Side-chain swaps in a nanobody against bacterial flavin reductase

A glutamate on a surface loop marks this site on the target, a bacterial flavin reductase. Around it lie glycines, a methionine, a lysine and more acidic side chains. The binder is a nanobody. All structures and binding changes described here are computed predictions, and none has been measured.

Target sequence: MVKATDFKNAMSFLSSAVNVVTTMGDAGRHGFTASAVCSVTDTPPTLLVCMNKSSRSHLSFLENKVLCVNVLNAEQEHLANSFASSKLSSDERFKLAEWGALETGAPILKNALVSFDCEISQIQEVGTHTIFICPIVAIQKNQQDQALVYFNRHYHQVGETVFV

Starting nanobody: QWQLVESGGGLVQAGGSLRLSCTASGRSFDTHLMGWYRQTAGNEREWVAFIWRSGSTAYADSVKGRFTISRDNAKNTVYLQMNSLKPEDTAVYYCARKYFDDRLNRLYPYWGQGTPVTVSS

Predicted complex (target, then binder):
Amino acid sequence: MVKATDFKNAMSFLSSAVNVVTTMGDAGRHGFTASAVCSVTDTPPTLLVCMNKSSRSHLSFLENKVLCVNVLNAEQEHLANSFASSKLSSDERFKLAEWGALETGAPILKNALVSFDCEISQIQEVGTHTIFICPIVAIQKNQQDQALVYFNRHYHQVGETVFV
Amino acid sequence: QWQLVESGGGLVQAGGSLRLSCTASGRSFDTHLMGWYRQTAGNEREWVAFIWRSGSTAYADSVKGRFTISRDNAKNTVYLQMNSLKPEDTAVYYCARKYFDDRLNRLYPYWGQGTPVTVSS
Repeated sequence: MVKATDFKNAMSFLSSAVNVVTTMGDAGRHGFTASAVCSVTDTPPTLLVCMNKSSRSHLSFLENKVLCVNVLNAEQEHLANSFASSKLSSDERFKLAEWGALETGAPILKNALVSFDCEISQIQEVGTHTIFICPIVAIQKNQQDQALVYFNRHYHQVGETVFV
Repeated sequence: QWQLVESGGGLVQAGGSLRLSCTASGRSFDTHLMGWYRQTAGNEREWVAFIWRSGSTAYADSVKGRFTISRDNAKNTVYLQMNSLKPEDTAVYYCARKYFDDRLNRLYPYWGQGTPVTVSS
């Protein structure tokens, strides 16, 4: 059996995009910072998002049934930290940026690298987390071209091409 | 199943006001989300305002403080009050109704035909 500390240490080397995942609906406006986002299939275009069930907004995502994955650009580290902080209310978090909407009403981050506007079509619970299966219904790509990446417990800026 | 009919568009001077109406006809279940979009020639349709069943509202930054969305559920009508109009508000305005099917977890959009608004300088 793998120890939790060994798992966490090893996983810190799995480099990840940094996202702010948002929702809006009858349960209100909420968001959280996530790295556990992955494309699933293009038929139909679908991604998944993993969320800790202990998060104060978890029930709100289930009730609202929509979410947006806002992929952060390299200059948006402050939003990553703010949407991960338990010290800030939802309203305080959202005041730190400008937001719009596309199809679902889930908040779209202005100047994100890209935003994926989604329904939540299925859920799967695994231990402490919920996997949301999220068909993509709209996409907004902005002009920013450098990504915020989390690797080895630090934020990194990525945008240079690597040739093979 | 739904018909959405917009009205209230027209020609108005800069600084003026218009009220757009969108009336749903036919039998329907409760609406999850209603809203307004607008489209200028050669551009994609852009979001203007949403109102949820709860009464919560959201506005695009370009119209915040000037436009107000409201609804009258007894009349199956959503309104967009547009004040302090500017030439850049000139567009075809589309009403949208979004129905959420709880069984499929899917949002179904319905659109009106659009109502043109022209704001002259």

Residues are numbered sequentially along each chain, not by an antibody scheme. At the start, the binder's CDR2 lies near the target's Met24 and Asp26, while CDR3 reaches that loop glutamate, Glu103, and the target strand from Glu119 to Ser121. Every swap is made in the binder, and each variant is compared with the baseline, the best design so far.

1. Q: This variant has isoleucine in place of Leu33, a CDR1 residue that grazes the target's Glu103 and Thr104. Is it predicted to be the better binder? A: No, it is predicted to be worse, so Leu33 stays. No reliable bound structure emerges. The side chains are equal in size, so isoleucine's branching near the backbone may be the difficulty.

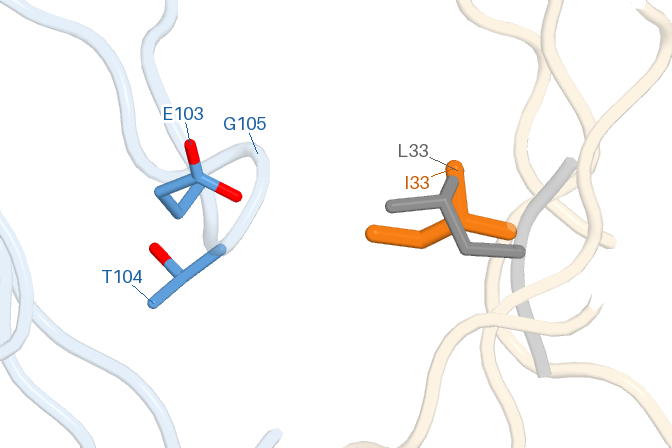
Isoleucine (orange) in place of Leu33 (gray), with the target's Glu103, Thr104 and Gly105 in blue. These views use one predicted model apiece and draw its polar contacts as dashes; the text counts only contacts that most of the models share.

2. Q: CDR3 takes tyrosine in place of Lys98, which forms a salt bridge with the target's Glu103, and tryptophan in place of Phe100, which rests against the target's Lys65. Is this variant expected to bind less well than the baseline? A: Yes, less well, and neither swap is kept. Its position on the target is uncertain. Tyrosine cannot supply the salt bridge's positive charge, a plausible cost, but this pair alone cannot assign blame.

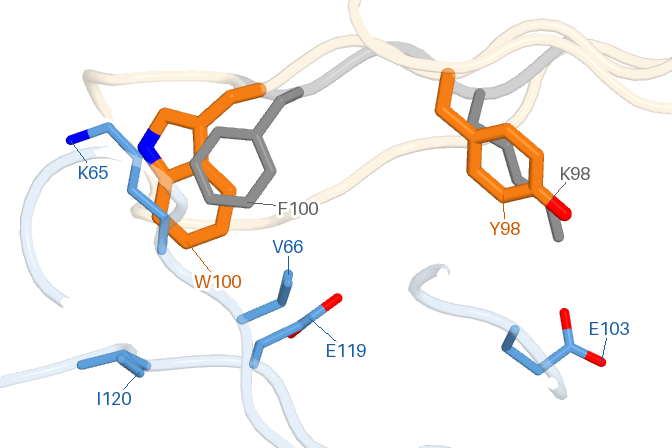
Tyrosine in place of Lys98 and tryptophan in place of Phe100, with the target's Lys65, Glu103 and Glu119.

3. Q: Consider lysine in place of Arg53, a CDR2 residue salt-bridged to the target's Asp26. Is it worth it? A: Probably, yes. A gain in binding is predicted, and Lys53 joins the baseline. The lysine only brushes Asp26, but a salt bridge appears elsewhere, between the binder's Asp102 and the target's Lys65. The benefit may come from a small resettling of the interface, since the local contacts do not explain it.

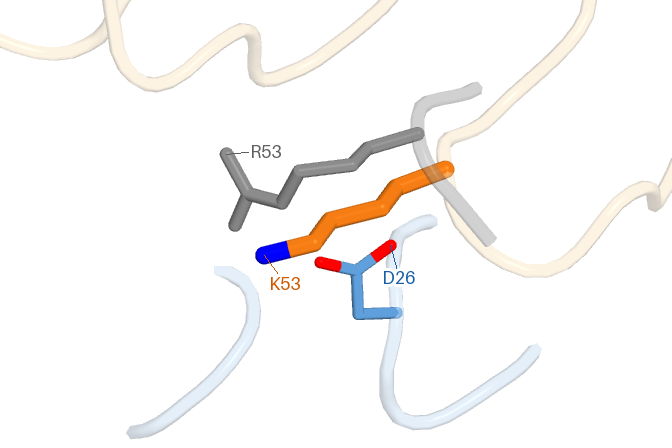
Lysine in place of Arg53, with the target's Asp26.

4. Q: CDR1 takes isoleucine in place of His32, which lightly contacts the target's Asn64, Val66 and Thr104. Is this predicted to be the better binder? A: No, it is predicted to be far worse, and His32 stays. The complex cannot be modelled with confidence. Histidine's flat, polar ring may fit this spot, or support the loop, in a way a branched hydrocarbon cannot.

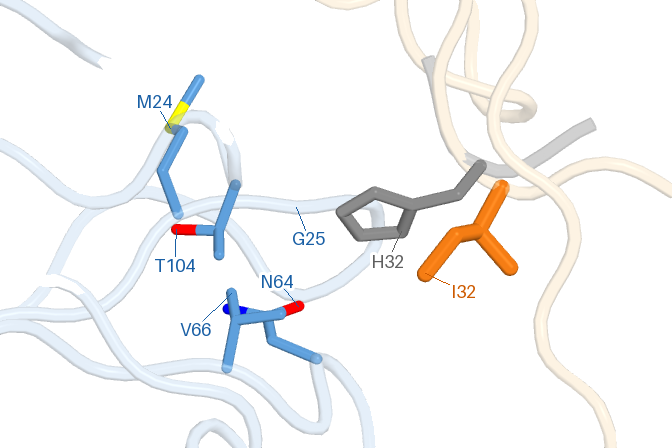
Isoleucine in place of His32, with target residues including Asn64, Val66 and Thr104.

5. Q: Tryptophan in place of Phe100, the CDR3 residue lying against the target's Lys65, now comes alone. Is this variant expected to bind less well than the baseline? A: No, it is predicted to bind better, and Trp100 is carried forward. It meets the target's Glu119 as well as Lys65, probably because the larger ring covers more of their side-chain carbons. This points to Tyr98 as the liability in variant 2, although that variant also had Arg53.

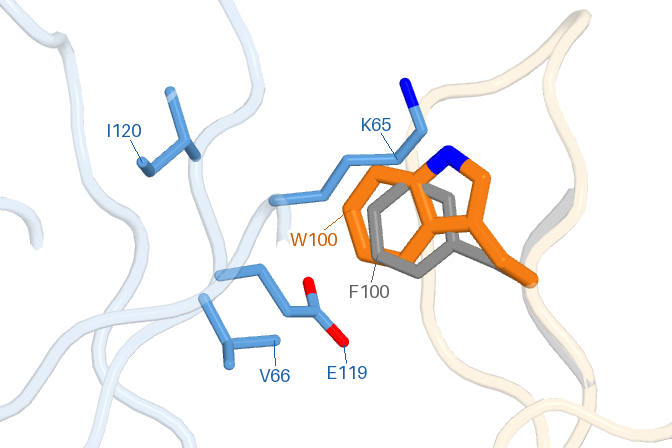
Tryptophan in place of Phe100, with the target's Lys65, Val66, Glu119 and Ile120.

6. Q: Is it worth putting serine in place of Phe29, a CDR1 residue with no lasting target contact? A: Not for binding, where little change is expected, and Phe29 stays. Serine makes no consistent contact either, which may be why so different a side chain is tolerated.

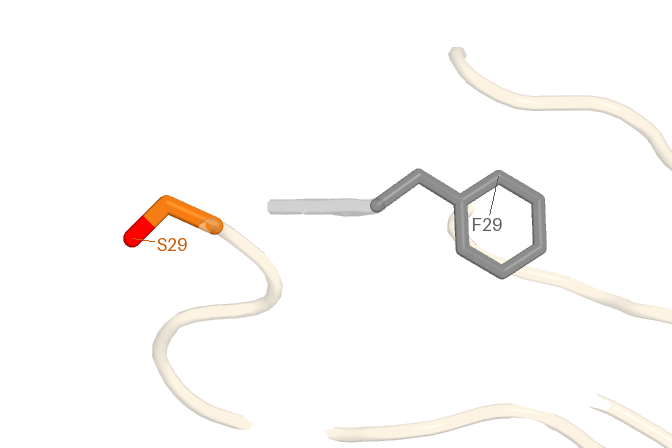
Serine in place of Phe29, with the earlier binder laid onto the new pose and no target residue near enough to draw.

7. Q: CDR3 takes aspartate in place of Asn105, which sits against the target's Ser121 and hydrogen-bonds to its backbone. Is this predicted to be the better binder? A: No, it is predicted to be much worse, and the swap is dropped. No dependable binding arrangement is found. Aspartate has nearly the shape of asparagine, so the likely problem is a negative charge beside a target strand that already carries Glu119.

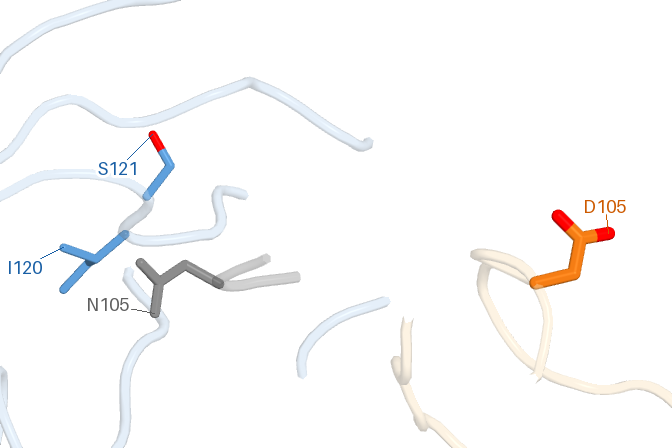
Aspartate in place of Asn105, laid onto the earlier design's pose, with the target's Ile120 and Ser121.

8. Q: CDR2 takes tryptophan in place of Phe50, which lies on the target's Ala101 and Gly105. Is this variant expected to bind less well than the baseline? A: Yes, far less well, so Phe50 remains. The nanobody has no clear placement. Such small target residues let a ring come close to the backbone, probably leaving no room for a larger one.

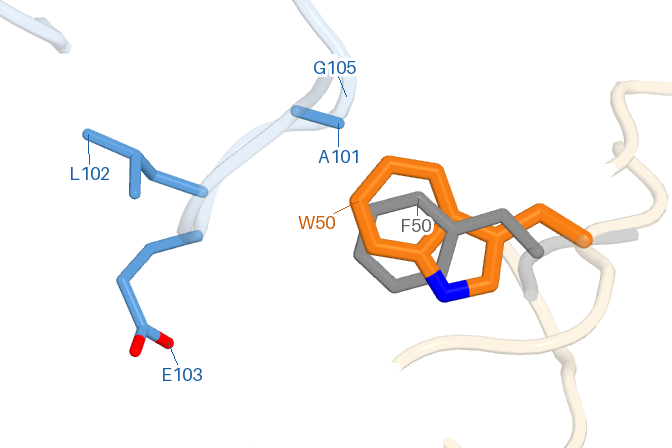
Tryptophan in place of Phe50, with the target's Ala101, Leu102, Glu103 and Gly105.

9. Q: Consider serine in place of Leu33, which now skims the target's Thr104 and Gly105, with threonine in place of Asn105, which hydrogen-bonds to the target's Ser121 backbone. Is the pair worth it? A: Probably not. Binding is predicted to fall sharply, and the baseline stands. There is no trustworthy structure to inspect. Lost hydrophobic bulk in CDR1, a branched residue beside the target strand, or both could be responsible.

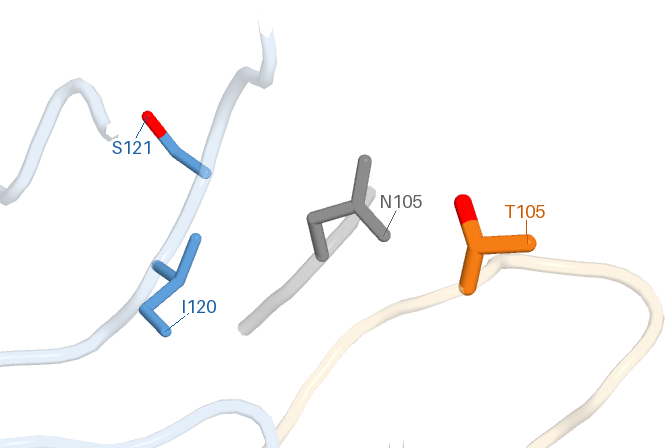
Threonine in place of Asn105, laid onto the earlier design's pose, with the target's Ile120 and Ser121.

10. Q: CDR3 takes phenylalanine in place of Asp102, now only in faint contact with the target's Lys65, and serine in place of Arg106, which leans on the target's Glu119. Is this predicted to be the better binder? A: No, it is predicted to be far worse, and both swaps are dropped. Its contacts are unresolved. Each swap removes a charge opposite to that of its target neighbour, so either could matter.

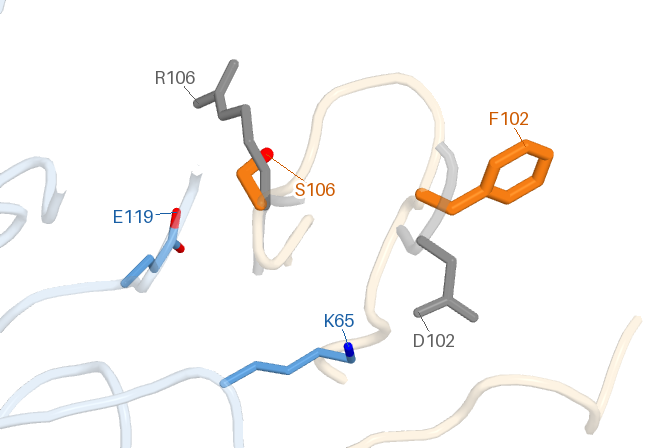
Phenylalanine in place of Asp102 and serine in place of Arg106, with the target's Lys65 and Glu119.

11. Q: CDR2 takes aspartate in place of Ser54, which just reaches the target's Asp26. Is this variant expected to bind less well than the baseline? A: Yes, much less well, and Ser54 stays. No convincing complex is obtained. Repulsion between the neighbouring carboxylates is the simplest inference.

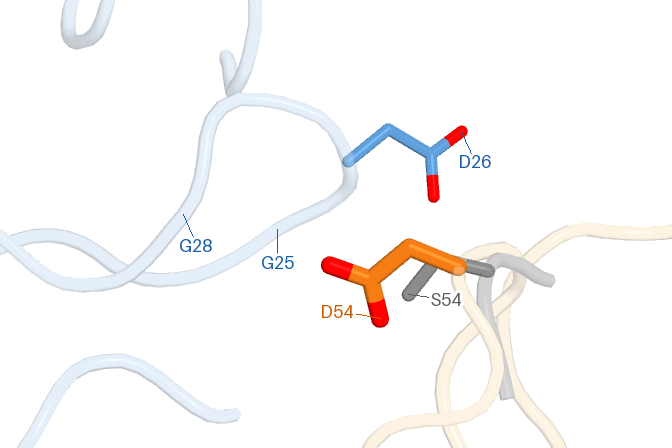
Aspartate in place of Ser54, laid onto the earlier design's pose, with the target's Gly25, Asp26 and Gly28.

12. Q: Consider tyrosine in place of Asn105, the partner of the target's Ser121, with glycine in place of Tyr108, a CDR3 residue without stable target contact. Is the pair worth it? A: Probably not. A large loss of binding is predicted, and neither swap is kept. The bound geometry is uncertain. Tyrosine may crowd the target strand, and glycine may loosen CDR3, but their effects cannot be separated.

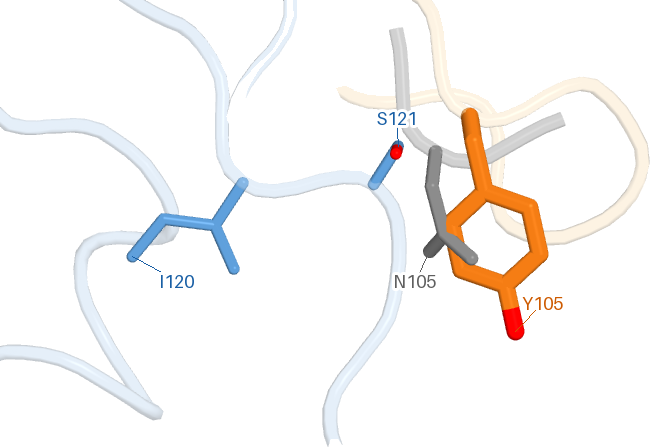
Tyrosine in place of Asn105, with the target's Ile120 and Ser121.

13. Q: This variant has phenylalanine in place of Ser56, a CDR2 residue grazing the target's Met24, and alanine in place of Asn105, which hydrogen-bonds to the target's Ser121 backbone. Is it predicted to be the better binder? A: Yes, it is predicted to be better, and both swaps enter the baseline. Phe56 covers the target's Met24, Asp26 and Gly28, while Ala105 rests against Ser121 without the hydrogen bond. The binder's Ser54 and the backbone of its Lys53 also gain hydrogen bonds to Asp26. Added CDR2 contact or an easier fit at the strand could explain the gain.

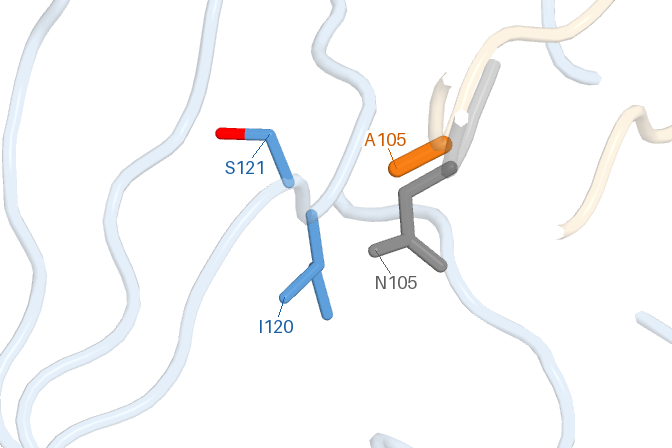
Alanine in place of Asn105, with the target's Ile120 and Ser121.

14. Q: Here the binder has alanine in place of Phe56, which covers the target's Met24, Asp26 and Gly28, and threonine in place of Leu104, a CDR3 residue with no persistent target contact. Is it expected to bind less well than the baseline? A: No, it is predicted to bind about as well, and the baseline is unchanged. Ala56 scarcely reaches Met24, while the binder's Arg106 gains a salt bridge with the target's Glu119. Either that bridge offsets a loss or the ring contributes little.

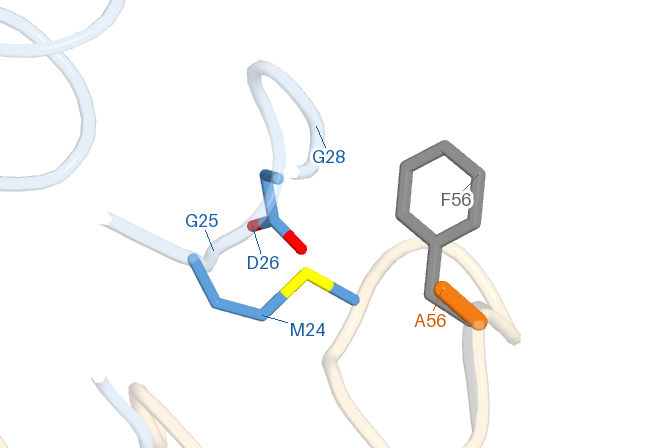
Alanine in place of Phe56, with the target's Met24, Gly25, Asp26 and Gly28.

15. Q: Is alanine in place of Phe56 worth it alone, given the ring's contacts with the target's Met24, Asp26 and Gly28? A: Not for binding, which is predicted to stay about the same, so Phe56 remains. Alanine again only brushes Met24, so the ring appears dispensable. That suggests Ala105 drives the gain in variant 13, although it is never tested alongside the original Ser56.

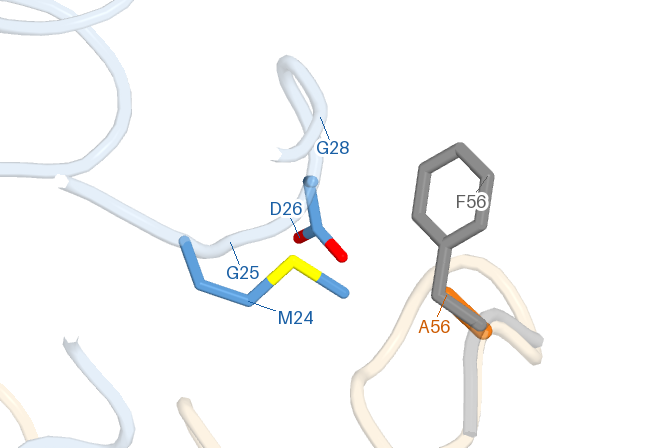
Alanine in place of Phe56 as a single swap, with the target's Met24, Gly25, Asp26 and Gly28.

The best design overall is variant 13, which carries Lys53, Phe56, Trp100 and Ala105. It is predicted to bind far better than the starting nanobody, and its interface is modelled with confidence.

Final nanobody: QWQLVESGGGLVQAGGSLRLSCTASGRSFDTHLMGWYRQTAGNEREWVAFIWKSGFTAYADSVKGRFTISRDNAKNTVYLQMNSLKPEDTAVYYCARKYWDDRLARLYPYWGQGTPVTVSS

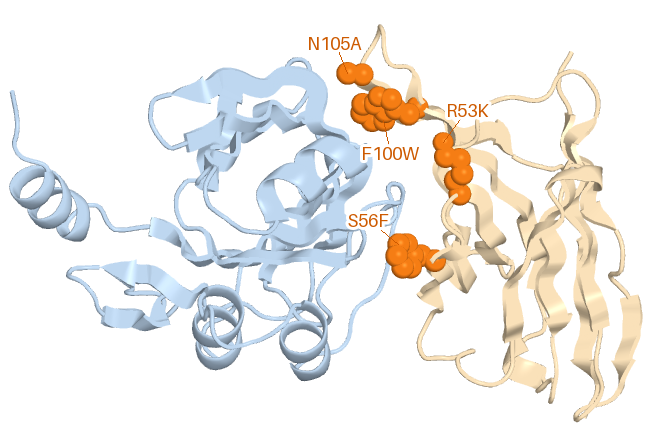
The whole final complex, with the target in pale blue, the binder in pale orange and the side chains that differ from the start as orange spheres.

The predictions favour a binder that covers the target loop from Gly100 to Gly105 with the aromatic rings of Trp47, Phe50 and Trp52. The binder's Tyr37 hydrogen-bonds to that loop's backbone at Leu102, and its Lys98 pairs with the target's Glu103. Of these binder positions, only 50 is varied alone, and there phenylalanine is strongly preferred to tryptophan.

In CDR3, they favour a large ring at position 100, spanning the target's Lys65 and Glu119, and probably a small, neutral side chain at 105, with the binder's Leu107 making a backbone hydrogen bond to Glu119. Elsewhere in the binder, they favour lysine at 53, serine at 54, and keeping His32 and Leu33 despite their light contacts. Positions 29 and 56 tolerate smaller residues. The changes to avoid, by these predictions, include aspartate at binder position 54 or 105 and, less certainly because the swaps come in pairs, removing the charges of the binder's Lys98, Asp102 and Arg106.